The target, a DUF433 domain-containing protein from Nostocales: MTLKELEQQLLALSPGEKLQAIHLLAQSLGNHWQGIEKTPRVSGGEACIAKTRIPVWVLVEARRLGYSDADLLTSYPTITATDLANAWVYAEAHPDEIELAIERNEVA

The starting binder, a nanobody: EVQLVESGGGVVQPGGSLRLSCAASGFYTILHAFYWYRQAAGIERELIASIKHFSRTYYVDSVKGRFTISRDNSENTMYLQMNSLRAEDTGLYYCTARRLLFGGRYSRRKTRYWGQGTLVTVSS

Predicted starting complex, target first:
């Protein structure tokens, strides 16, 4: 079965079903997330934008504080819009991990 | 552990300029509001400038137009540019931080932290 064969069915999904399908597909990719790395000595091994020290959880928390993608790119000029998109896909697939990271870092 | 380290103080003549730095470690500055205080001899610490997320700034009247607070979230550092310095600006300068939470609230936990400060002397 090819993606071409599924295209009509995927596009016919409701907005909620499309989000669920995105989540399922992201989960099926396992530990190989595009543009996101966990490196033991970088930010305590937390998921970060690849080749940076910018954790996904920081971006999620900043978004909750009202930062837009443009605001984030201004604050972190070394990352791209693609990096942010990868971070958002990762966060949606790993909500418990991200919330735990946020909670762990509130002590500061 | 959370640390804020002030630097950039020194001796300068009236009318001169200095740039103070506040380097953060143990947390990410994009998630915090920052404050500069100063303390002259025999006087309580006074808030002189603050910056919340983005560029929401506040200045007391005595420094407005002369001092500029800014941040560089990619370096986890904030700054106070001090121009047109006066003898009354002499004092020990401190930076502090508070974690911003969802809904515009502040953490009540110990994210507010005082370093040793950096000394600014305006010698006439």
């Amino acid at each position: 079965m090819t993606l071409k064969e599924l295209e009509q069915q995927l596009l016919a999904l409701s907005p909620g079903e499309k989000l669920q399908a995105i989540h399922l597909l992201a989960q099926s990719l396992g530990n190989h997330w595009q543009g996101i790395e966990k490196t033991p000595r970088v930010s305590g091994g937390e998921a970060c934008i690849a080749k940076t020290r910018i954790p996904v959880w920081v971006l999620v928390e900043a978004r909750r504080l009202g930062y837009s993608d443009a605001d984030l790119l201004t604050s972190y000029p070394t990352i791209t819009a693609t990096d942010l998109a990868n971070a958002w896909v990762y966060a949606e697939a790993h909500p418990d991990e991200i919330e735990l990271a946020i909670e762990r870092n509130e002590v500061a | 552990e959370v640390q804020l380290v002030e630097s950039g103080g020194g001796v300068v003549q009236p009318g001169g300029s200095l740039r103070l730095s506040c380097a953060a470690s143990g947390f990410y500055t994009i998630l915090h509001a920052f404050y500069w205080y100063r303390q002259a001899a025999g006087i309580e610490r006074e808030l002189i400038a603050s910056i919340k997320h983005f560029s929401r700034t506040y200045y007391v009247d005595s420094v407005k137009g002369r001092f500029t607070i800014s941040r560089d979230n990619s370096e986890n550092t904030m700054y106070l540019q001090m121009n047109s310095l006066r003898a009354e600006d002499t004092g020990l300068y401190y930076c502090t931080a508070r974690r911003l939470l969802f809904g515009g609230r502040y953490s009540r936990r110990k994210t507010r932290y005082w370093g040793q400060g950096t000394l600014v002397t305006v010698s006439s």

Residues are numbered sequentially along each chain, without an antibody numbering scheme. The structures and binding changes described here are a computational model's predictions, not observations.

The site is largely helical. Target W57, V58, A62, L65, Y67 and Y76 offer a hydrophobic surface, with acidic E61 among them and a polar stretch, E103 to E106, nearby. The binder's first loop, CDR1, lays Y28, I30 and L31 on that surface, while H53 and F54 of CDR2 meet target Y67. In CDR3, R99 forms a salt bridge with target E61. All edits are to the binder, and each candidate is built from and compared with the best design so far.

Applied to the starting binder, F102P is predicted to benefit binding. This CDR3 phenylalanine rests against target R64, whereas proline also reaches target E61 and L65. Its compact ring may fit closer to the helix while stiffening the loop. The edit is kept.

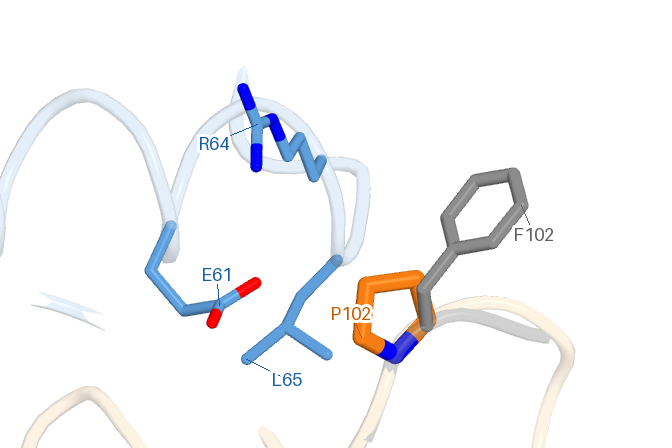
F102P beside target E61, R64 and L65, with the old side chain gray, the new one orange and target residues blue. Only one of the repeated predictions is pictured each time, with dashes for its possible hydrogen bonds; only those that persist from model to model count as bonds in the text.

The candidate with I30W and L31F is expected to bind far less strongly than the best design so far. In CDR1, I30 fits against target A62, Y67 and Y76, and L31 against target W57, V58, E61 and A62. With aromatic rings at both positions, the binder cannot be placed reliably. Crowding is a plausible cause, though neither edit can be singled out. Both are dropped.

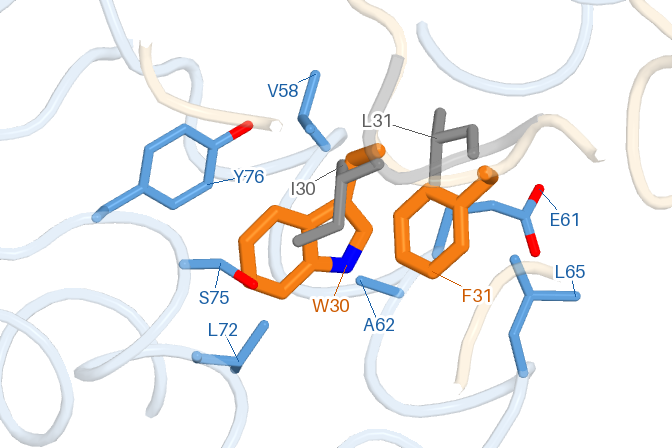
I30W and L31F laid onto the earlier pose, with target V58, E61, A62, L65, L72, S75 and Y76.

With Y28F, L100P, P102I and K110L, the modelled complex seems much more loosely bound. Y28F removes the hydroxyl that can hydrogen-bond to target S43, and moving the proline from 102 to 100 may reshape CDR3 where it meets target L65. Binder K110 has no lasting contact to lose. No dependable structure emerges to test these ideas, and the edits are discarded.

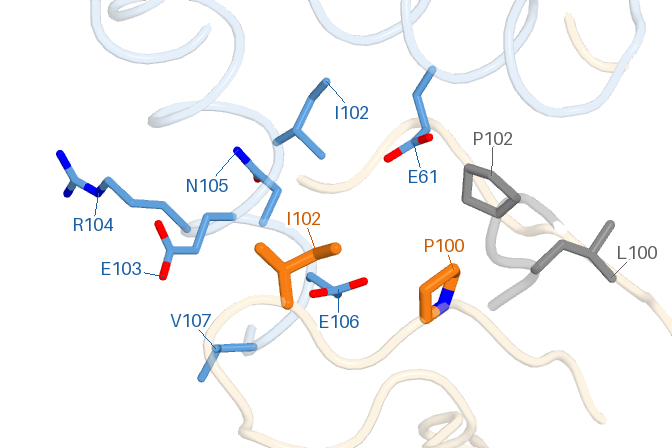
P102I and L100P laid onto the earlier pose, with target E61 and I102 through V107.

Together, F54L and T111P are predicted to help binding. In CDR2, F54 leans on target Y67. Leucine keeps that contact, adds target G66 and D71, and hydrogen-bonds to Y67 through its backbone, suggesting that a branched side chain settles better here. Binder I30 loses its own backbone bond to that tyrosine. Position 111 stays off the target, though proline could act through the shape of CDR3. Both edits carry forward.

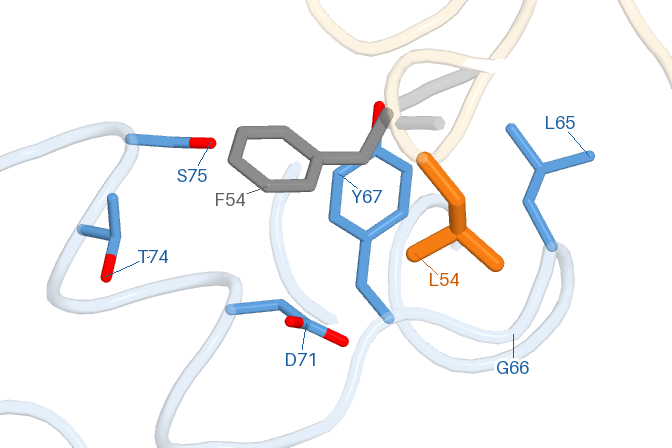
F54L with target L65, G66, Y67, D71, T74 and S75.

The candidate carrying Y28K, L31I, L54H and S107K is computed to bind far less strongly. The binder adopts a different pose. Position 28 leaves target S43, P55, W57 and V58 for T74 and S75, position 31 trades its hydrophobic seat for a backbone bond to target Y67, and positions 54 and 107 lose touch with the target. Putting a charge where an aromatic ring covers hydrophobic surface may contribute. None of these edits is kept.

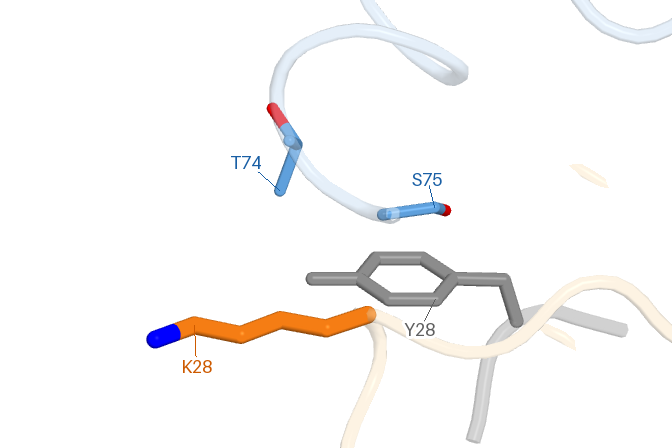
Y28K with target T74 and S75, the old binder laid onto the new pose.

With R99S and L100I, the predicted complex seems looser. Isoleucine touches target L65 just as leucine does, but serine gives up the arginine's salt bridge to target E61 and hydrogen bond to target N105. Binder H53 also loses a bond to the backbone of target L65. The missing charge pair is the likeliest explanation, and both edits are dropped.

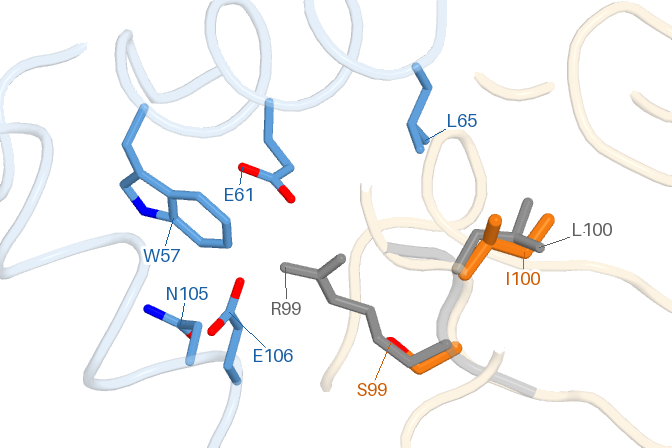
R99S and L100I with target W57, E61, L65, N105 and E106.

Applied together, H53V, S55D, L100S and K110R are predicted to strengthen binding. Where K110 has no stable partner, arginine hydrogen-bonds to the side chain and backbone of target N105 and lies against target E106. Its broad, positive guanidinium group suits this acidic stretch, and neighbouring binder R109 gains a salt bridge to target E103. V53 retains target Y67 but gives up target L65, which S100 still touches, and position 55 stays unengaged. The new CDR3 contacts may explain the gain, though no edit is isolated. All four carry forward.

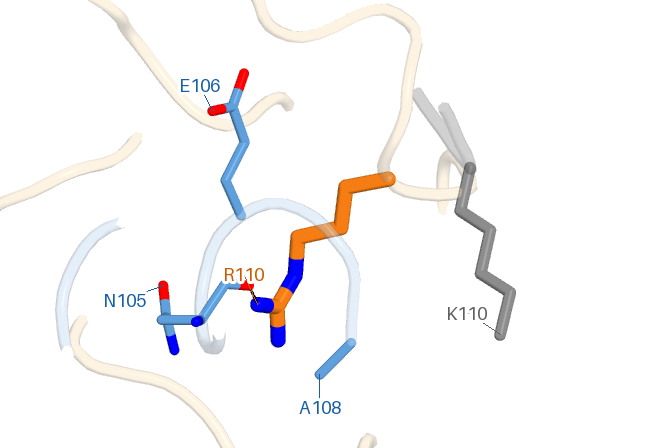
K110R with target N105, E106 and A108.

The candidate with L31M, L54Y, R99K and R109V is expected to bind much less strongly than the best design so far. Methionine loses the leucine's contacts with target V58 and A62, and valine forfeits salt bridges to target E103 and E106. K99 still pairs with target E61 but misses target N105. Y54 gains bonds to the backbone of target L65 and G66 while leaving target D71. The losses apparently outweigh the gains, and the set is rejected.

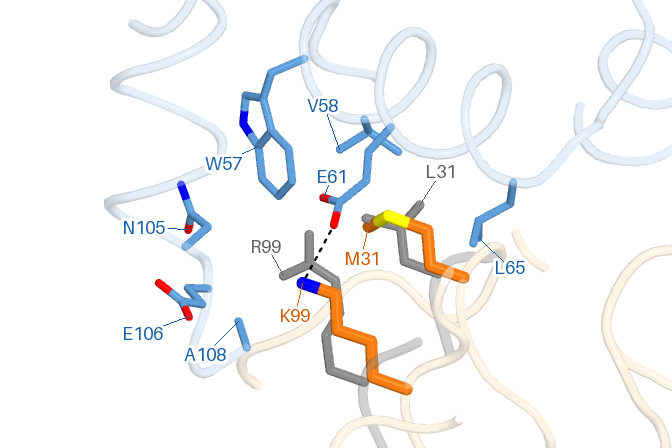
L31M and R99K with target W57, V58, E61, L65, N105, E106 and A108.

With I30W and S100H, the computed complex seems far more loosely bound. Beforehand, I30 sits among target A62, Y67 and Y76, and S100 touches target L65. Afterwards, the binder's placement is too uncertain to read contacts from. Tryptophan at 30 has now fared badly alongside different edits, which suggests that it is too bulky, without proving it. Neither edit stays.

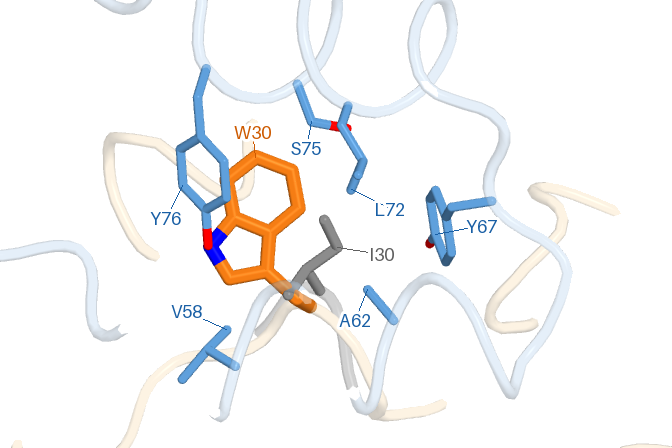
I30W laid onto the earlier pose, with target V58, A62, Y67, L72, S75 and Y76.

The pair Y28P and R109P is predicted to be detrimental to binding. P28 still touches target W57 and V58, but lacks the tyrosine's hydrogen bond to target S43 and its contact with target P55. P109 abandons target E103, E106 and V107. Either loop could account for the decline, and both edits are dropped.

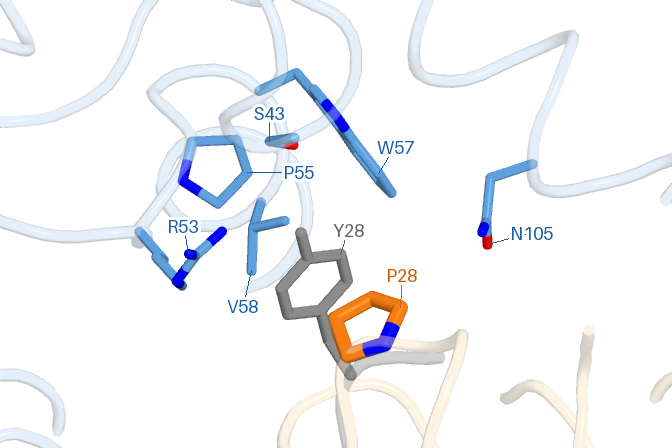
Y28P with target S43, R53, P55, W57, V58 and N105.

The candidate with S100F, L101K, R109H and P111I is modelled as binding less strongly. F100 keeps target L65, K101 only grazes target E106 where leucine rests against it, and position 111 remains unengaged. Histidine, shorter than arginine and mostly uncharged, retains target V107 but loses the salt bridges to target E103 and E106. Binder R110 also loses its bonds to target N105. A weakened polar network is a reasonable explanation, and the edits are set aside.

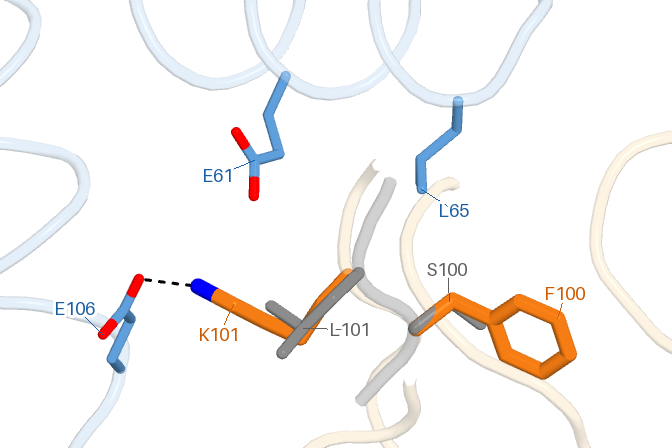
L101K and S100F with target E61, L65 and E106.

With Y28P alone, the predicted complex seems more loosely bound. Contacts with target S43 and P55 again disappear, and the effect spreads: binder I30 leaves target A62, and framework N73 loses its hydrogen bond to target S75. This edit is therefore costly by itself, perhaps because tyrosine both grips the target and helps position CDR1. Y28 stays.

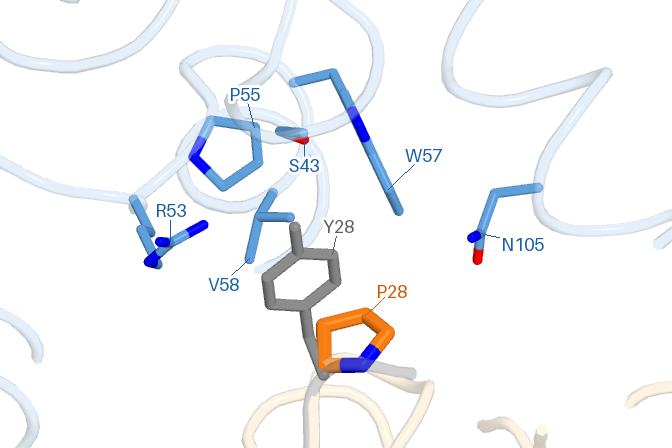
Y28P with target S43, R53, P55, W57, V58 and N105.

Applied to this binder, R56K is predicted to be about neutral for binding. Neither side chain at this CDR2 position engages the target consistently, and the positive charge is conserved, so there is probably little to gain or lose. The edit is not adopted.

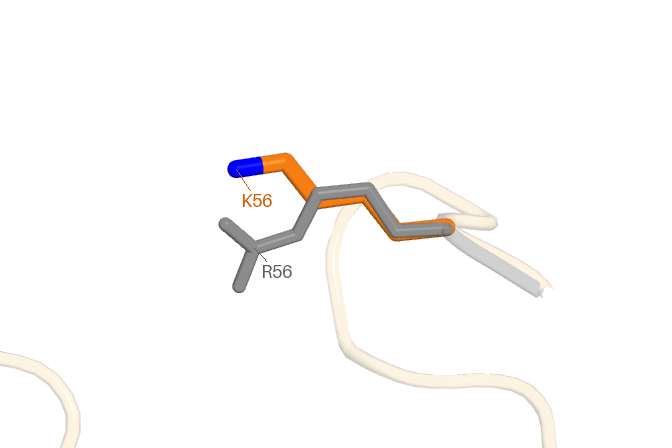
R56K, with no target residue close enough to be drawn.

The candidate with H32Y and Y58D is expected to bind about as strongly as the best design so far. Unlike histidine, Y32 in CDR1 just brushes target N105, while position 58 in CDR2 remains out of contact. Binder V53 gains target L65, and binder R110 gains target A108 but loses a hydrogen bond to target N105. These shifts may cancel, and neither edit is retained.

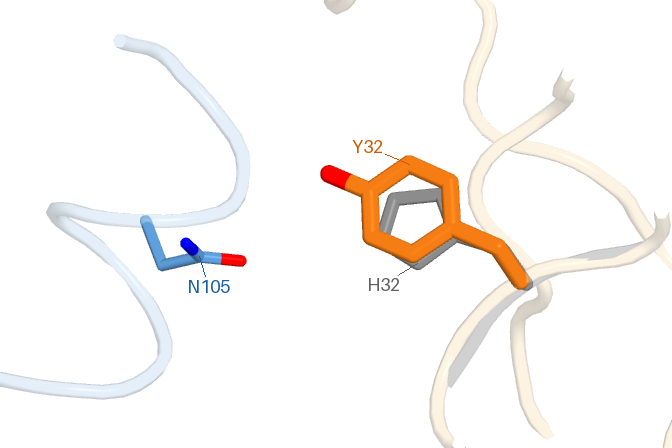
H32Y with target N105.

With H32Y and F34L, the modelled complex seems about as tightly bound. Y32 again skims target N105, and neither residue at CDR1 position 34 holds on to the target. As before, binder V53 picks up target L65 while R110 loses a bond to target N105. The best design so far is unchanged.

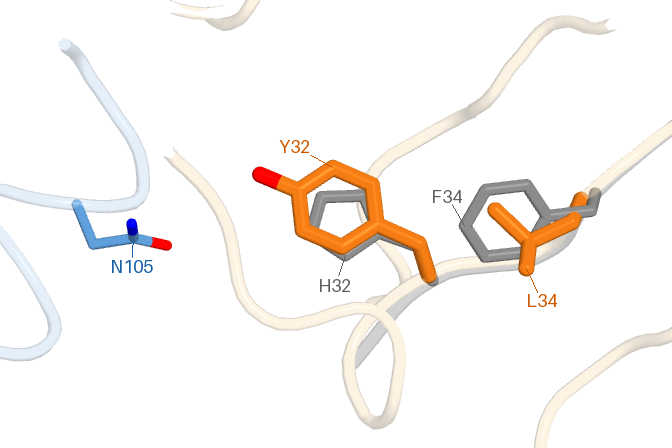
H32Y and F34L with target N105.

Together, I30F and R110K are predicted to harm binding greatly. Phenylalanine keeps target A62 and Y76 and the backbone bond to target Y67, but its side-chain contact shifts from Y67 to target L72. Lysine bonds to the backbone of target N105 and A108, yet misses the N105 side chain. Elsewhere, binder L54, N73 and R109 lose interactions with target D71, S75 and E103, respectively. A larger ring at 30 may nudge the whole binder, but the lysine could share the blame. Both edits are discarded.

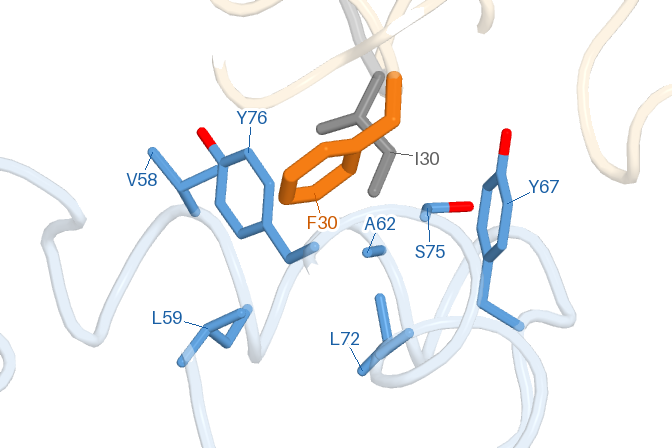
I30F with target V58, L59, A62, Y67, L72, S75 and Y76.

The candidate with L101W and R110E is computed to bind less strongly. Tryptophan lies against target E106 as leucine does, but glutamate loses the arginine's hold on target N105 and E106, plausibly because this acidic stretch repels it. The bond from binder R99 to target N105 and the bridge from binder R109 to target E103 also vanish. Neither edit is kept.

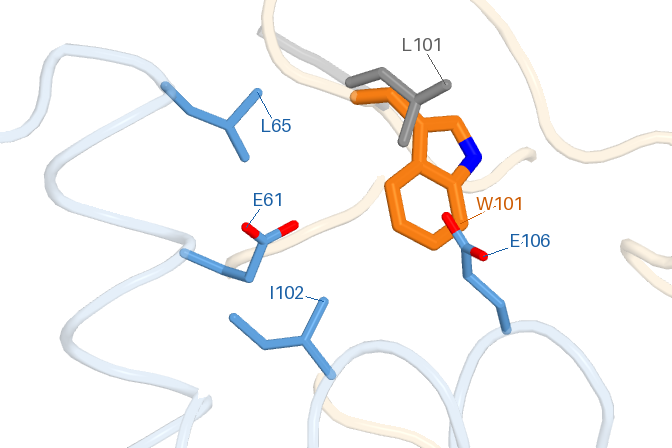
L101W with target E61, L65, I102 and E106.

The best design overall carries H53V, F54L, S55D, L100S, F102P, K110R and T111P. Its interface is modelled with confidence, and it is predicted to bind far better than the starting nanobody.

Its sequence: EVQLVESGGGVVQPGGSLRLSCAASGFYTILHAFYWYRQAAGIERELIASIKVLDRTYYVDSVKGRFTISRDNSENTMYLQMNSLRAEDTGLYYCTARRSLPGGRYSRRRPRYWGQGTLVTVSS

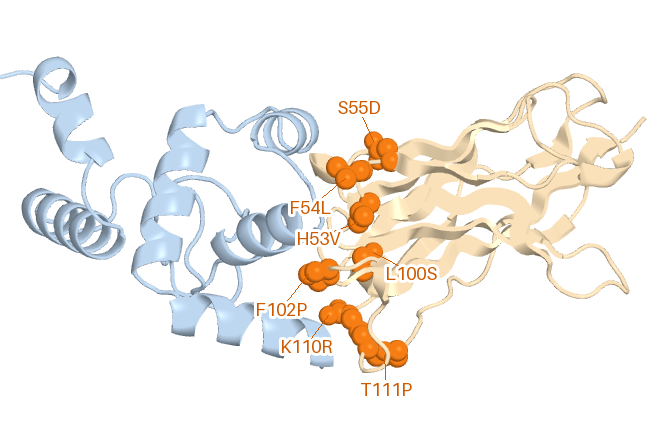
The whole final complex, with the target pale blue, the binder pale orange and side chains that differ from the start as orange spheres.

Against this target, the predictions favor a closely fitted hydrophobic CDR1 and a positively charged CDR3. In CDR1, that means tyrosine at 28 to reach target S43 and P55, and medium-sized aliphatic residues, I30 and L31, for the surface around target V58 and A62. In CDR3, it means arginines at 99, 109 and 110, facing target E61, E103, N105 and E106, with a compact proline at 102 against target R64 and L65. Branched V53 and L54 appear to suit target Y67, though each arrives with other edits, and framework R71, N73 and S74 add hydrogen bonds to target Y67 and S75. The edits tried at binder positions 32, 34, 56 and 58 make little difference. The predictions argue against proline at 28 and, on the less direct evidence of combined edits, against aromatic bulk at 30 and against removing or reversing the positive charges that face the target's glutamates.